# Fitting a minibinder to the sheet of holo-[acyl-carrier-protein] synthase

The target, from a Gemmatimonadales bacterium: MGVGIDLIDLSRAEQLLERKGSRALRRLLTESERRSIQHRRPLVQHFASRLAAKEAVYKALQGLPDTRGIGWRDIEVERGPTGRPSVRLHGTAARVMAAYPDLSIHLALSHSATTAGAVAVLEVGTPGSRPISGSTS

The 65-residue starting binder: MRRIIKAFPTRVTDSDVESVRRIADQAQEDLRELLKGSDSDFFLEVHRDDNGKLKLTATITITFS

Predicted complex (target, then binder):
């Protein structure tokens, strides 16, 4: 069981986009994430909420062993079937979670005019709970 | 029996209390819906620490029979 929280100022995220542009998007987001936000407005809000989500999930995972080397693109934010945010793990993050098939990650995203926020919950399921699926290896 | 897990943001934002409360209220609503099939309860609380810094605390309470 673990919990992670992060808050990101939209002005800071905007400054990053202004300085780095598409380079920031390519370094921090997966291709799927970039496609999912490319036409969303305001772009900075959707960019910042992915960053907050990735940080929150990373923090929630820190209760597990061997989490070194988890990168920004190892934690992918996607839209689940109900329209709610969900998480897809890649690389090191996927390998860490593969050792715990009964763990699930839940994600909530929210924002204000000035701030993007995310909360991630790592829950131990009962038999029948769905594990976090990885897309690599 | 109860087990409580707490989490805090690593960084405190410059955002005002109203902004952080709005974020907390929405996140709590969403996460309670996702967790409603479990014996868990979930709370987000906005408060100031001993230094006057604005904090957001997540608490998960798990009840076992």
């Amino acid at each position: 069981m673990g919990v992670g929280i992060d808050l990101i100022d939209l002005s800071r995220a905007e400054q990053l986009l202004e300085r780095k542009g598409s380079r920031a998007l390519r370094r921090l987001l997966t291709e799927s994430e970039r496609r999912s936000i490319q036409h969303r407005r305001p772009l900075v809000q959707h960019f910042a909420s992915r960053l907050a989500a990735k940080e929150a999930v990373y923090k929630a995972l820190q209760g597990l062993p061997d989490t070194r080397g988890i990168g920004w693109r190892d934690i992918e934010v996607e839209r689940g079937p109900t329209g709610r945010p969900s998480v897809r793990l890649h690389g090191t993050a996927a390998r860490v979670m593969a050792a715990y098939p009964d763990l699930s990650i839940h994600l909530a995203l929210s924002h204000s005019a000035t701030t993007a926020g995310a909360v991630a919950v790592l829950e131990v399921g009962t038999p029948g709970s769905r594990p976090i699926s990885g897309s690599t290896s | 029996m109860r087990r409580i897990i707490k989490a805090f943001p690593t960084r405190v934002t410059d955002s005002d209390v109203e902004s952080v409360r709005r974020i907390a209220d929405q996140a709590q609503e969403d996460l309670r819906e996702l967790l409603k099939g479990s014996d868990s309860d979930f709370f987000l609380e906005v408060h100031r620490d001993d230094n006057g810094k604005l904090k957001l605390t997540a608490t998960i309470t798990i009840t076992f029979s």

The site on this synthase is mostly β-sheet. Target V3, I5, L7, A108, V119 and V121 form a nonpolar floor, bordered by R84, H106 and E123 and by a polar turn from S112 to T115. The binder covers it with a helix and several strands. Structures and binding effects here are a prediction model's plausible guesses, and none is measured.

## The helix and its neighbours

Step 1 combines I5V in the first strand with L34R at the helix end, and predicted affinity is essentially unchanged. The shorter V5 loses target M1. R34 hydrogen-bonds to the backbone of target P85 and L107, but repulsion from the target's nearby R84 may cancel that gain. The starting sequence remains the working design.

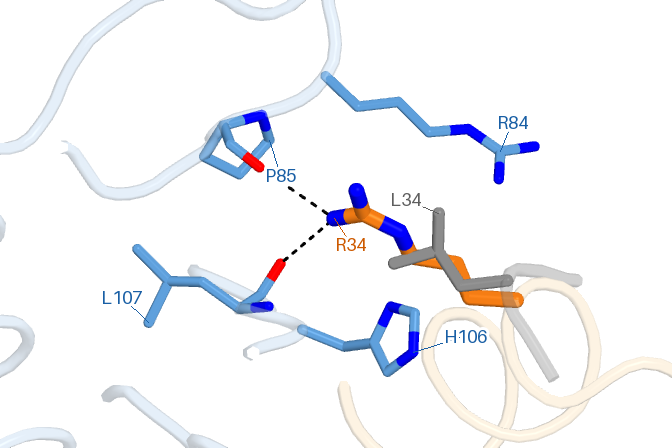
L34R near target R84, P85 and L107, with the old side chain gray, the new one orange and target residues blue. Dashes in these pictures mark polar contacts in a single prediction; the discussion ignores those that don't recur across predictions.

With I23Y and A27F in step 2, predicted affinity decreases. Mid-helix, I23 nestles among target L7, S110, H111, T115 and G117, while A27 hardly reaches target A108 and V119. The variant has no reliable placement, perhaps because two aromatic rings crowd the sheet.

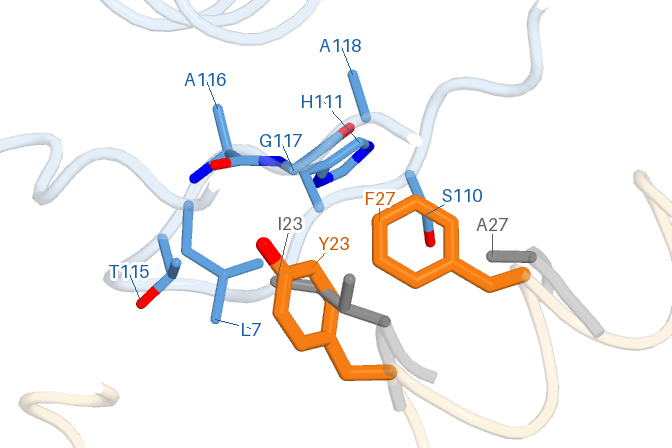
I23Y and A27F beside target L7, S110, H111 and G117.

Step 3 tries A7V, L31K and L34G, which decrease predicted affinity. Originally, loop residue A7 meets target V3, L31 covers target H106, A108, V119 and V121, and L34 leans on target R84. The new contacts are uncertain, but burying a lysine is costly and glycine tends to loosen helices.

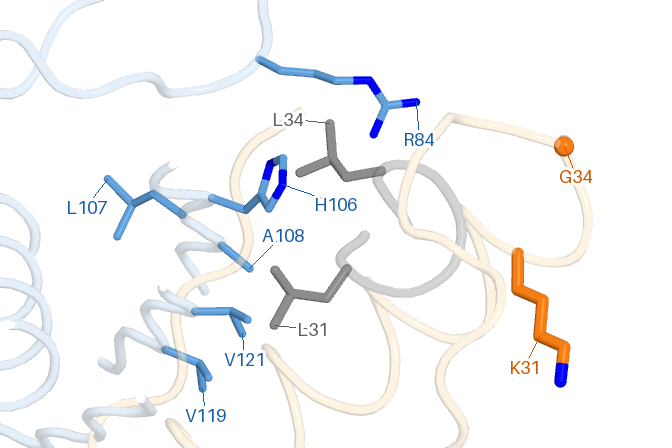
L31K and L34G overlaid on the earlier pose, with target R84, H106, V119 and V121.

Step 4 pairs E33V on the helix with S38L in the third strand; predicted affinity decreases. E33 lies against the target's positive R84, and S38 hydrogen-bonds to target E123. No dependable complex emerges, possibly because nonpolar side chains suit neither charged partner.

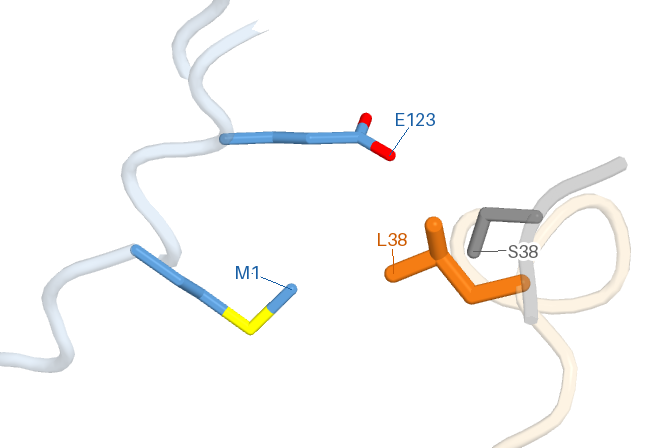
S38L with target M1 and E123.

## The polar turn and the middle of the sheet

Step 5 brings T13N, S19Y and E33A, and predicted affinity decreases. Loop residue T13 only brushes target D9 and T115, whereas S19, early in the helix, hydrogen-bonds to target S112. Tyrosine may be too bulky there, and A33 offers target R84 no opposite charge, though the variant's position is unresolved.

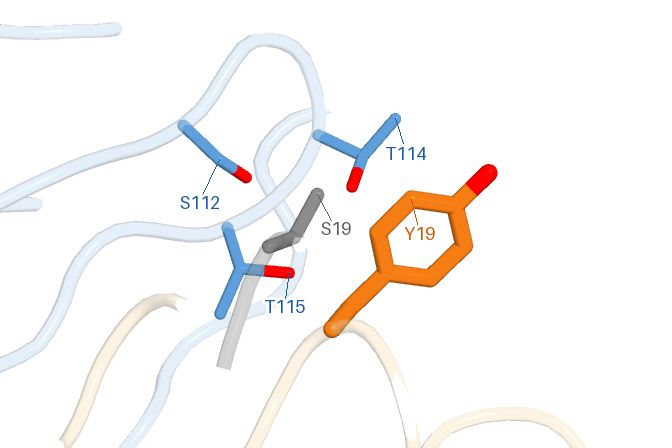
S19Y beside target S112, T114 and T115.

In step 6, I5V, S19D and A27L increase predicted affinity. L27 spreads over target A108, L109, S110 and G117 through V119, apparently filling space that alanine leaves empty. D19 rests on target S112 and hydrogen-bonds to target T114, whose hydroxyl suits a carboxylate. V5 again loses target M1, making the other two the likelier contributors, though neither is isolated. All three enter the working design.

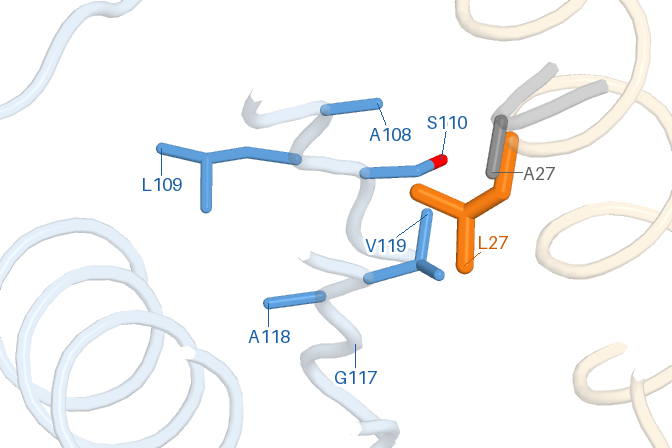
A27L among target A108, L109, S110 and V119.

Step 7 makes L27R and, in the fourth strand, I60L. Predicted affinity decreases sharply. The variant cannot be placed reliably, but arginine would put a charge on the largely nonpolar patch under L27. Reshaping I60, which touches target V3 and V121, may also cost something.

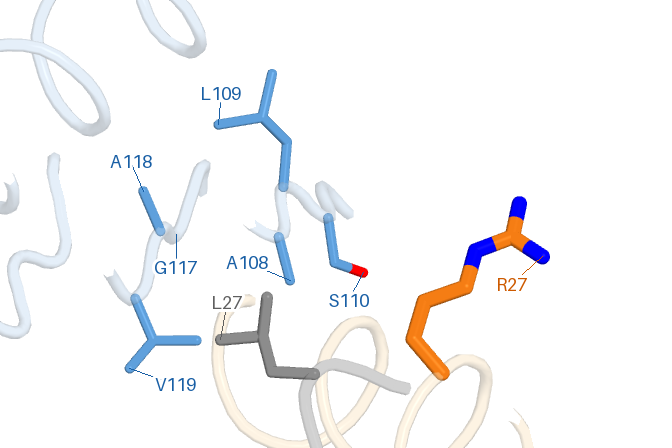
L27R overlaid on the earlier pose, with target A108, L109 and V119.

D19M, I23K and L44E, in step 8, produce a large decrease in predicted affinity. Methionine cannot reproduce D19's hydrogen bond to target T114, and lysine brings charge to I23's seat against target S110 through S112 and T115. L44 in the third strand scarcely meets target I5, so glutamate might instead disturb the binder's fold. Without a trustworthy complex, these remain inferences.

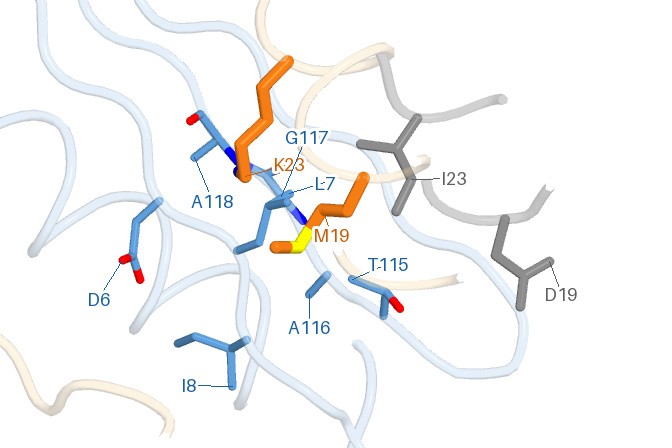
I23K and D19M overlaid on the earlier pose, near target L7, T115 and G117.

For step 9's T10S, S15L and E18A, predicted affinity decreases. T10 in the second strand touches target I5, loop residue S15 hydrogen-bonds to target D9 and T115, and E18 has no consistent partner. The new arrangement is unclear, but losing S15's hydroxyl is a plausible cause.

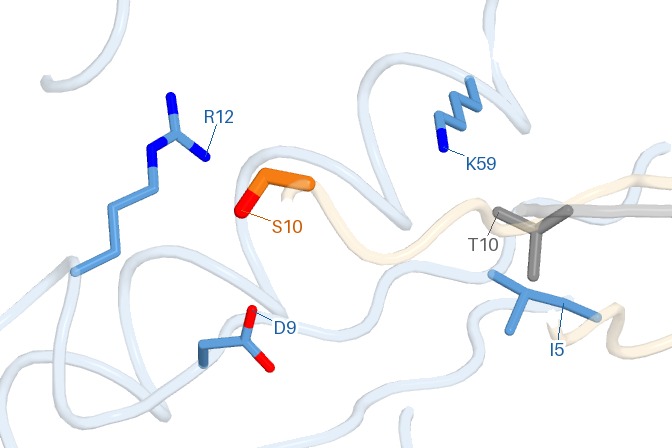
T10S overlaid on the earlier pose, with target I5, D9, R12 and K59.

Step 10 joins F8T to L27Y and decreases predicted affinity. Threonine offers less surface than loop residue F8, which lies on target V3, and tyrosine may overfill leucine's space by target A108 and V119. As with F27 earlier, no clear binding geometry results.

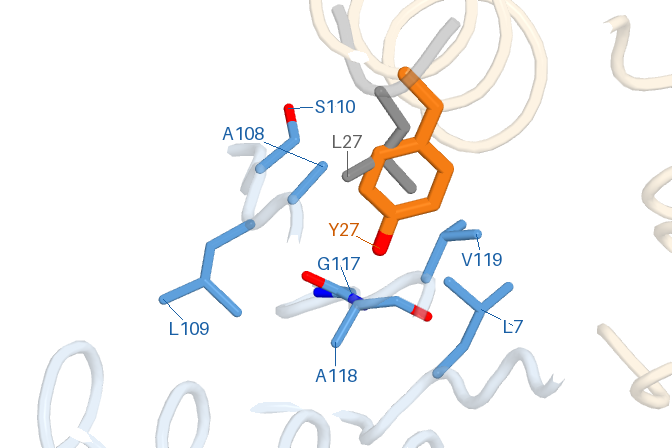
L27Y near target A108, S110 and V119.

## The helix end and the flanking strands and loops

Step 11 introduces R11V and L34M, and predicted affinity increases greatly. In the working design, L34 only grazes target R84, H106 and L107. The longer, flexible methionine settles against target R84, L107 and A108 without the charge that R34 brings. In the second strand, V11 lightly touches target L7, where arginine has no stable contact, and valine may also favor the strand's shape.

Elsewhere, binder R3 gains target M1 and binder V5 gains target G2 and V3. The two replacements cannot be credited separately, and both are carried forward.

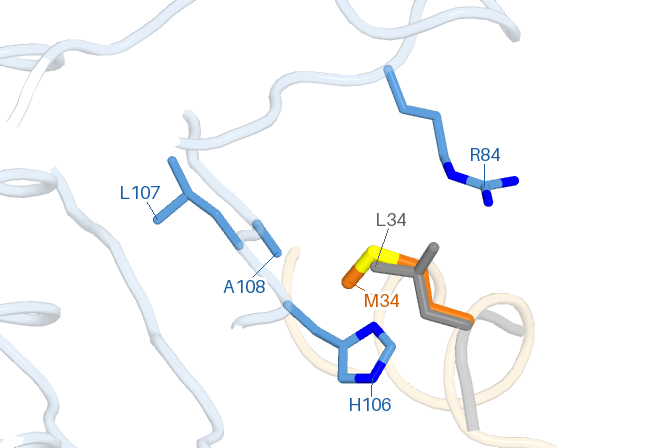
L34M with target R84, H106, L107 and A108.

After F8Q, D16F and L27E in step 12, predicted affinity decreases steeply. F8 now just skims target I5, while loop residue D16 lies against target T114 and hydrogen-bonds to it through its own backbone. The variant's contacts are uncertain, but a carboxylate buried on L27's nonpolar patch is a likely liability.

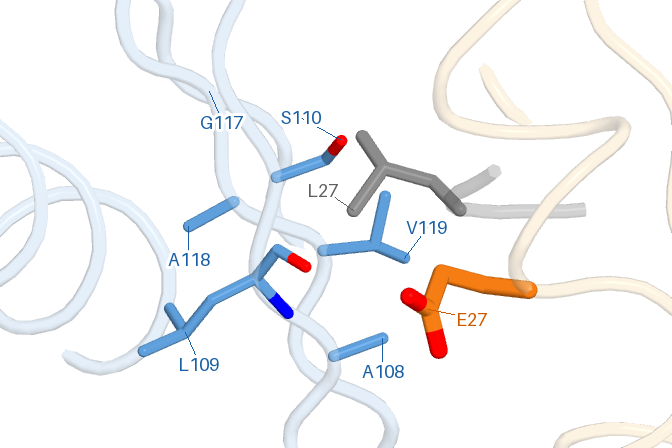
L27E among target A108, L109, A118 and V119.

Step 13 tests A7K, L31M and R32Q, with a large decrease in predicted affinity. A7 fits against target V3, G4 and I5, while lysine keeps none of these contacts, suggesting a tight space. M31 adds target H106, L107 and V121 to leucine's contact with V119, and position 32 has no lasting partner either way. The binder shifts, and its R3 and V5 release the target's first residues.

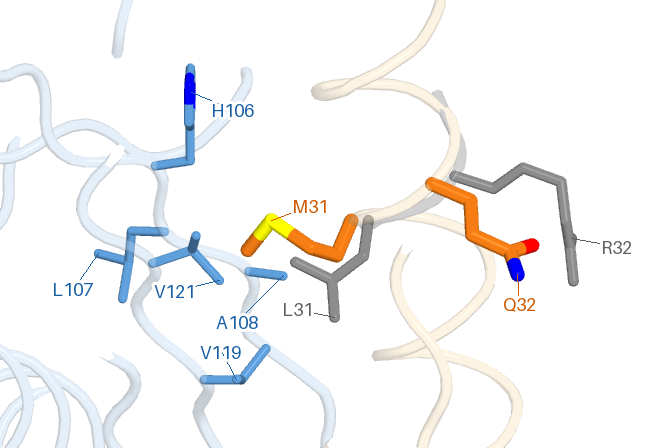
L31M and R32Q with target H106, L107, V119 and V121.

Step 14 applies D14L, I60L and I62S; predicted affinity decreases strongly. Loop residue D14 hydrogen-bonds to target S11 and, through its backbone, to target D9. I60 covers target I5 and V119, and I62 covers target V3. The variant docks differently, with L60 and S62 disengaged and L14 just reaching target V3 and V121. Losing both a polar anchor and nonpolar cover could explain this.

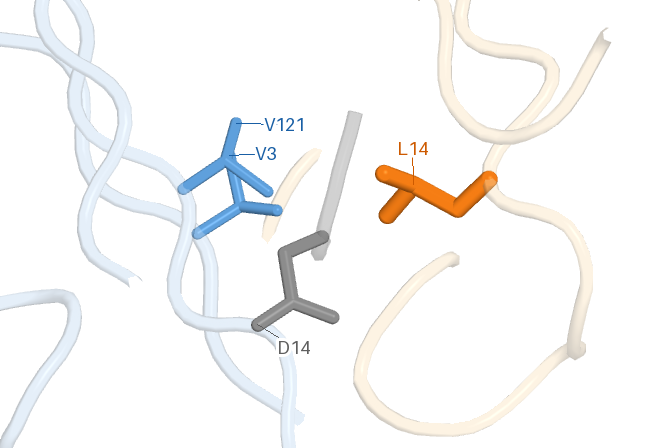
D14L near target V3 and V121, with the old binder overlaid on the new pose.

With D14S, Q26R and F64I, step 15 also greatly decreases predicted affinity. S14 trades the bonds to target D9 and S11 for a faint touch on target T114 and T115. On the helix, R26 only skims target S110, where glutamine rests. Near the binder's end, I64 loses the ring's contacts with target M1 and V121. The binder shifts, and its T10 and T13 lose hydrogen bonds too, so the damage may be shared.

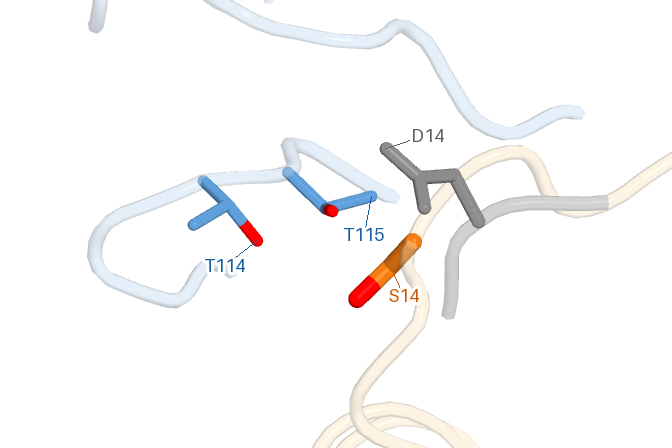
D14S near target T114 and T115, with the old binder overlaid on the new pose.

Step 16 pairs L31M with S65N, and predicted affinity decreases sharply. Terminal position 65 makes no regular contact before or after. M31 again reaches target H106, L107 and V121 as well as V119, while binder R3 and V5 again let go. The repeat suggests that methionine gains local contact at the first strand's expense, although it is never tested alone.

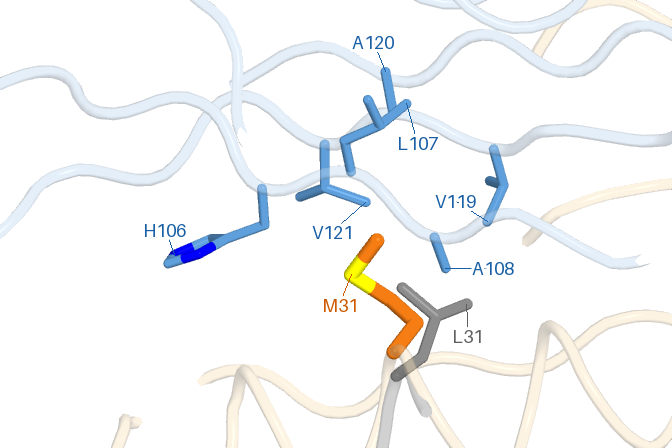
L31M among target H106, L107, V119 and V121.

## What this surface wants

The best design overall comes from step 11 and carries I5V, R11V, S19D, A27L and L34M. Its predicted affinity is far above the start's, and its interface is modelled with confidence.

Its sequence: MRRIVKAFPTVVTDSDVEDVRRIADQLQEDLREMLKGSDSDFFLEVHRDDNGKLKLTATITITFS

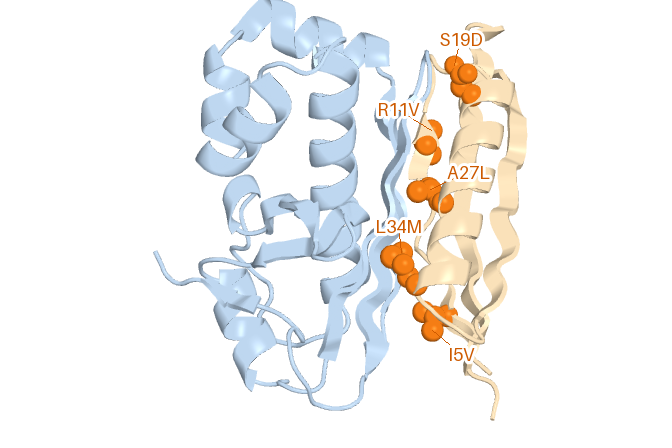
The final complex, with the target pale blue, the binder pale orange and side chains that differ from the start as orange spheres.

The predictions favor a binder helix with medium-sized nonpolar side chains facing the sheet: I23, L27, L31 and, beside target R84, an uncharged M34. A small A7 and nonpolar V5, I60, I62 and F64 cover the target's N-terminal stretch and the adjoining floor. Around target D9, S11 and the S112 to T115 turn, they favor short hydrogen-bonding residues, namely binder D14, S15 and D19.

They disfavor charges or aromatic rings at binder positions 23 and 27, lysine at 7, lysine or methionine at 31, and bulky nonpolar residues in place of the polar anchors. Because every step changes several residues, each preference is an inference. Extra contact at one position is best weighed against what the rest of the interface loses.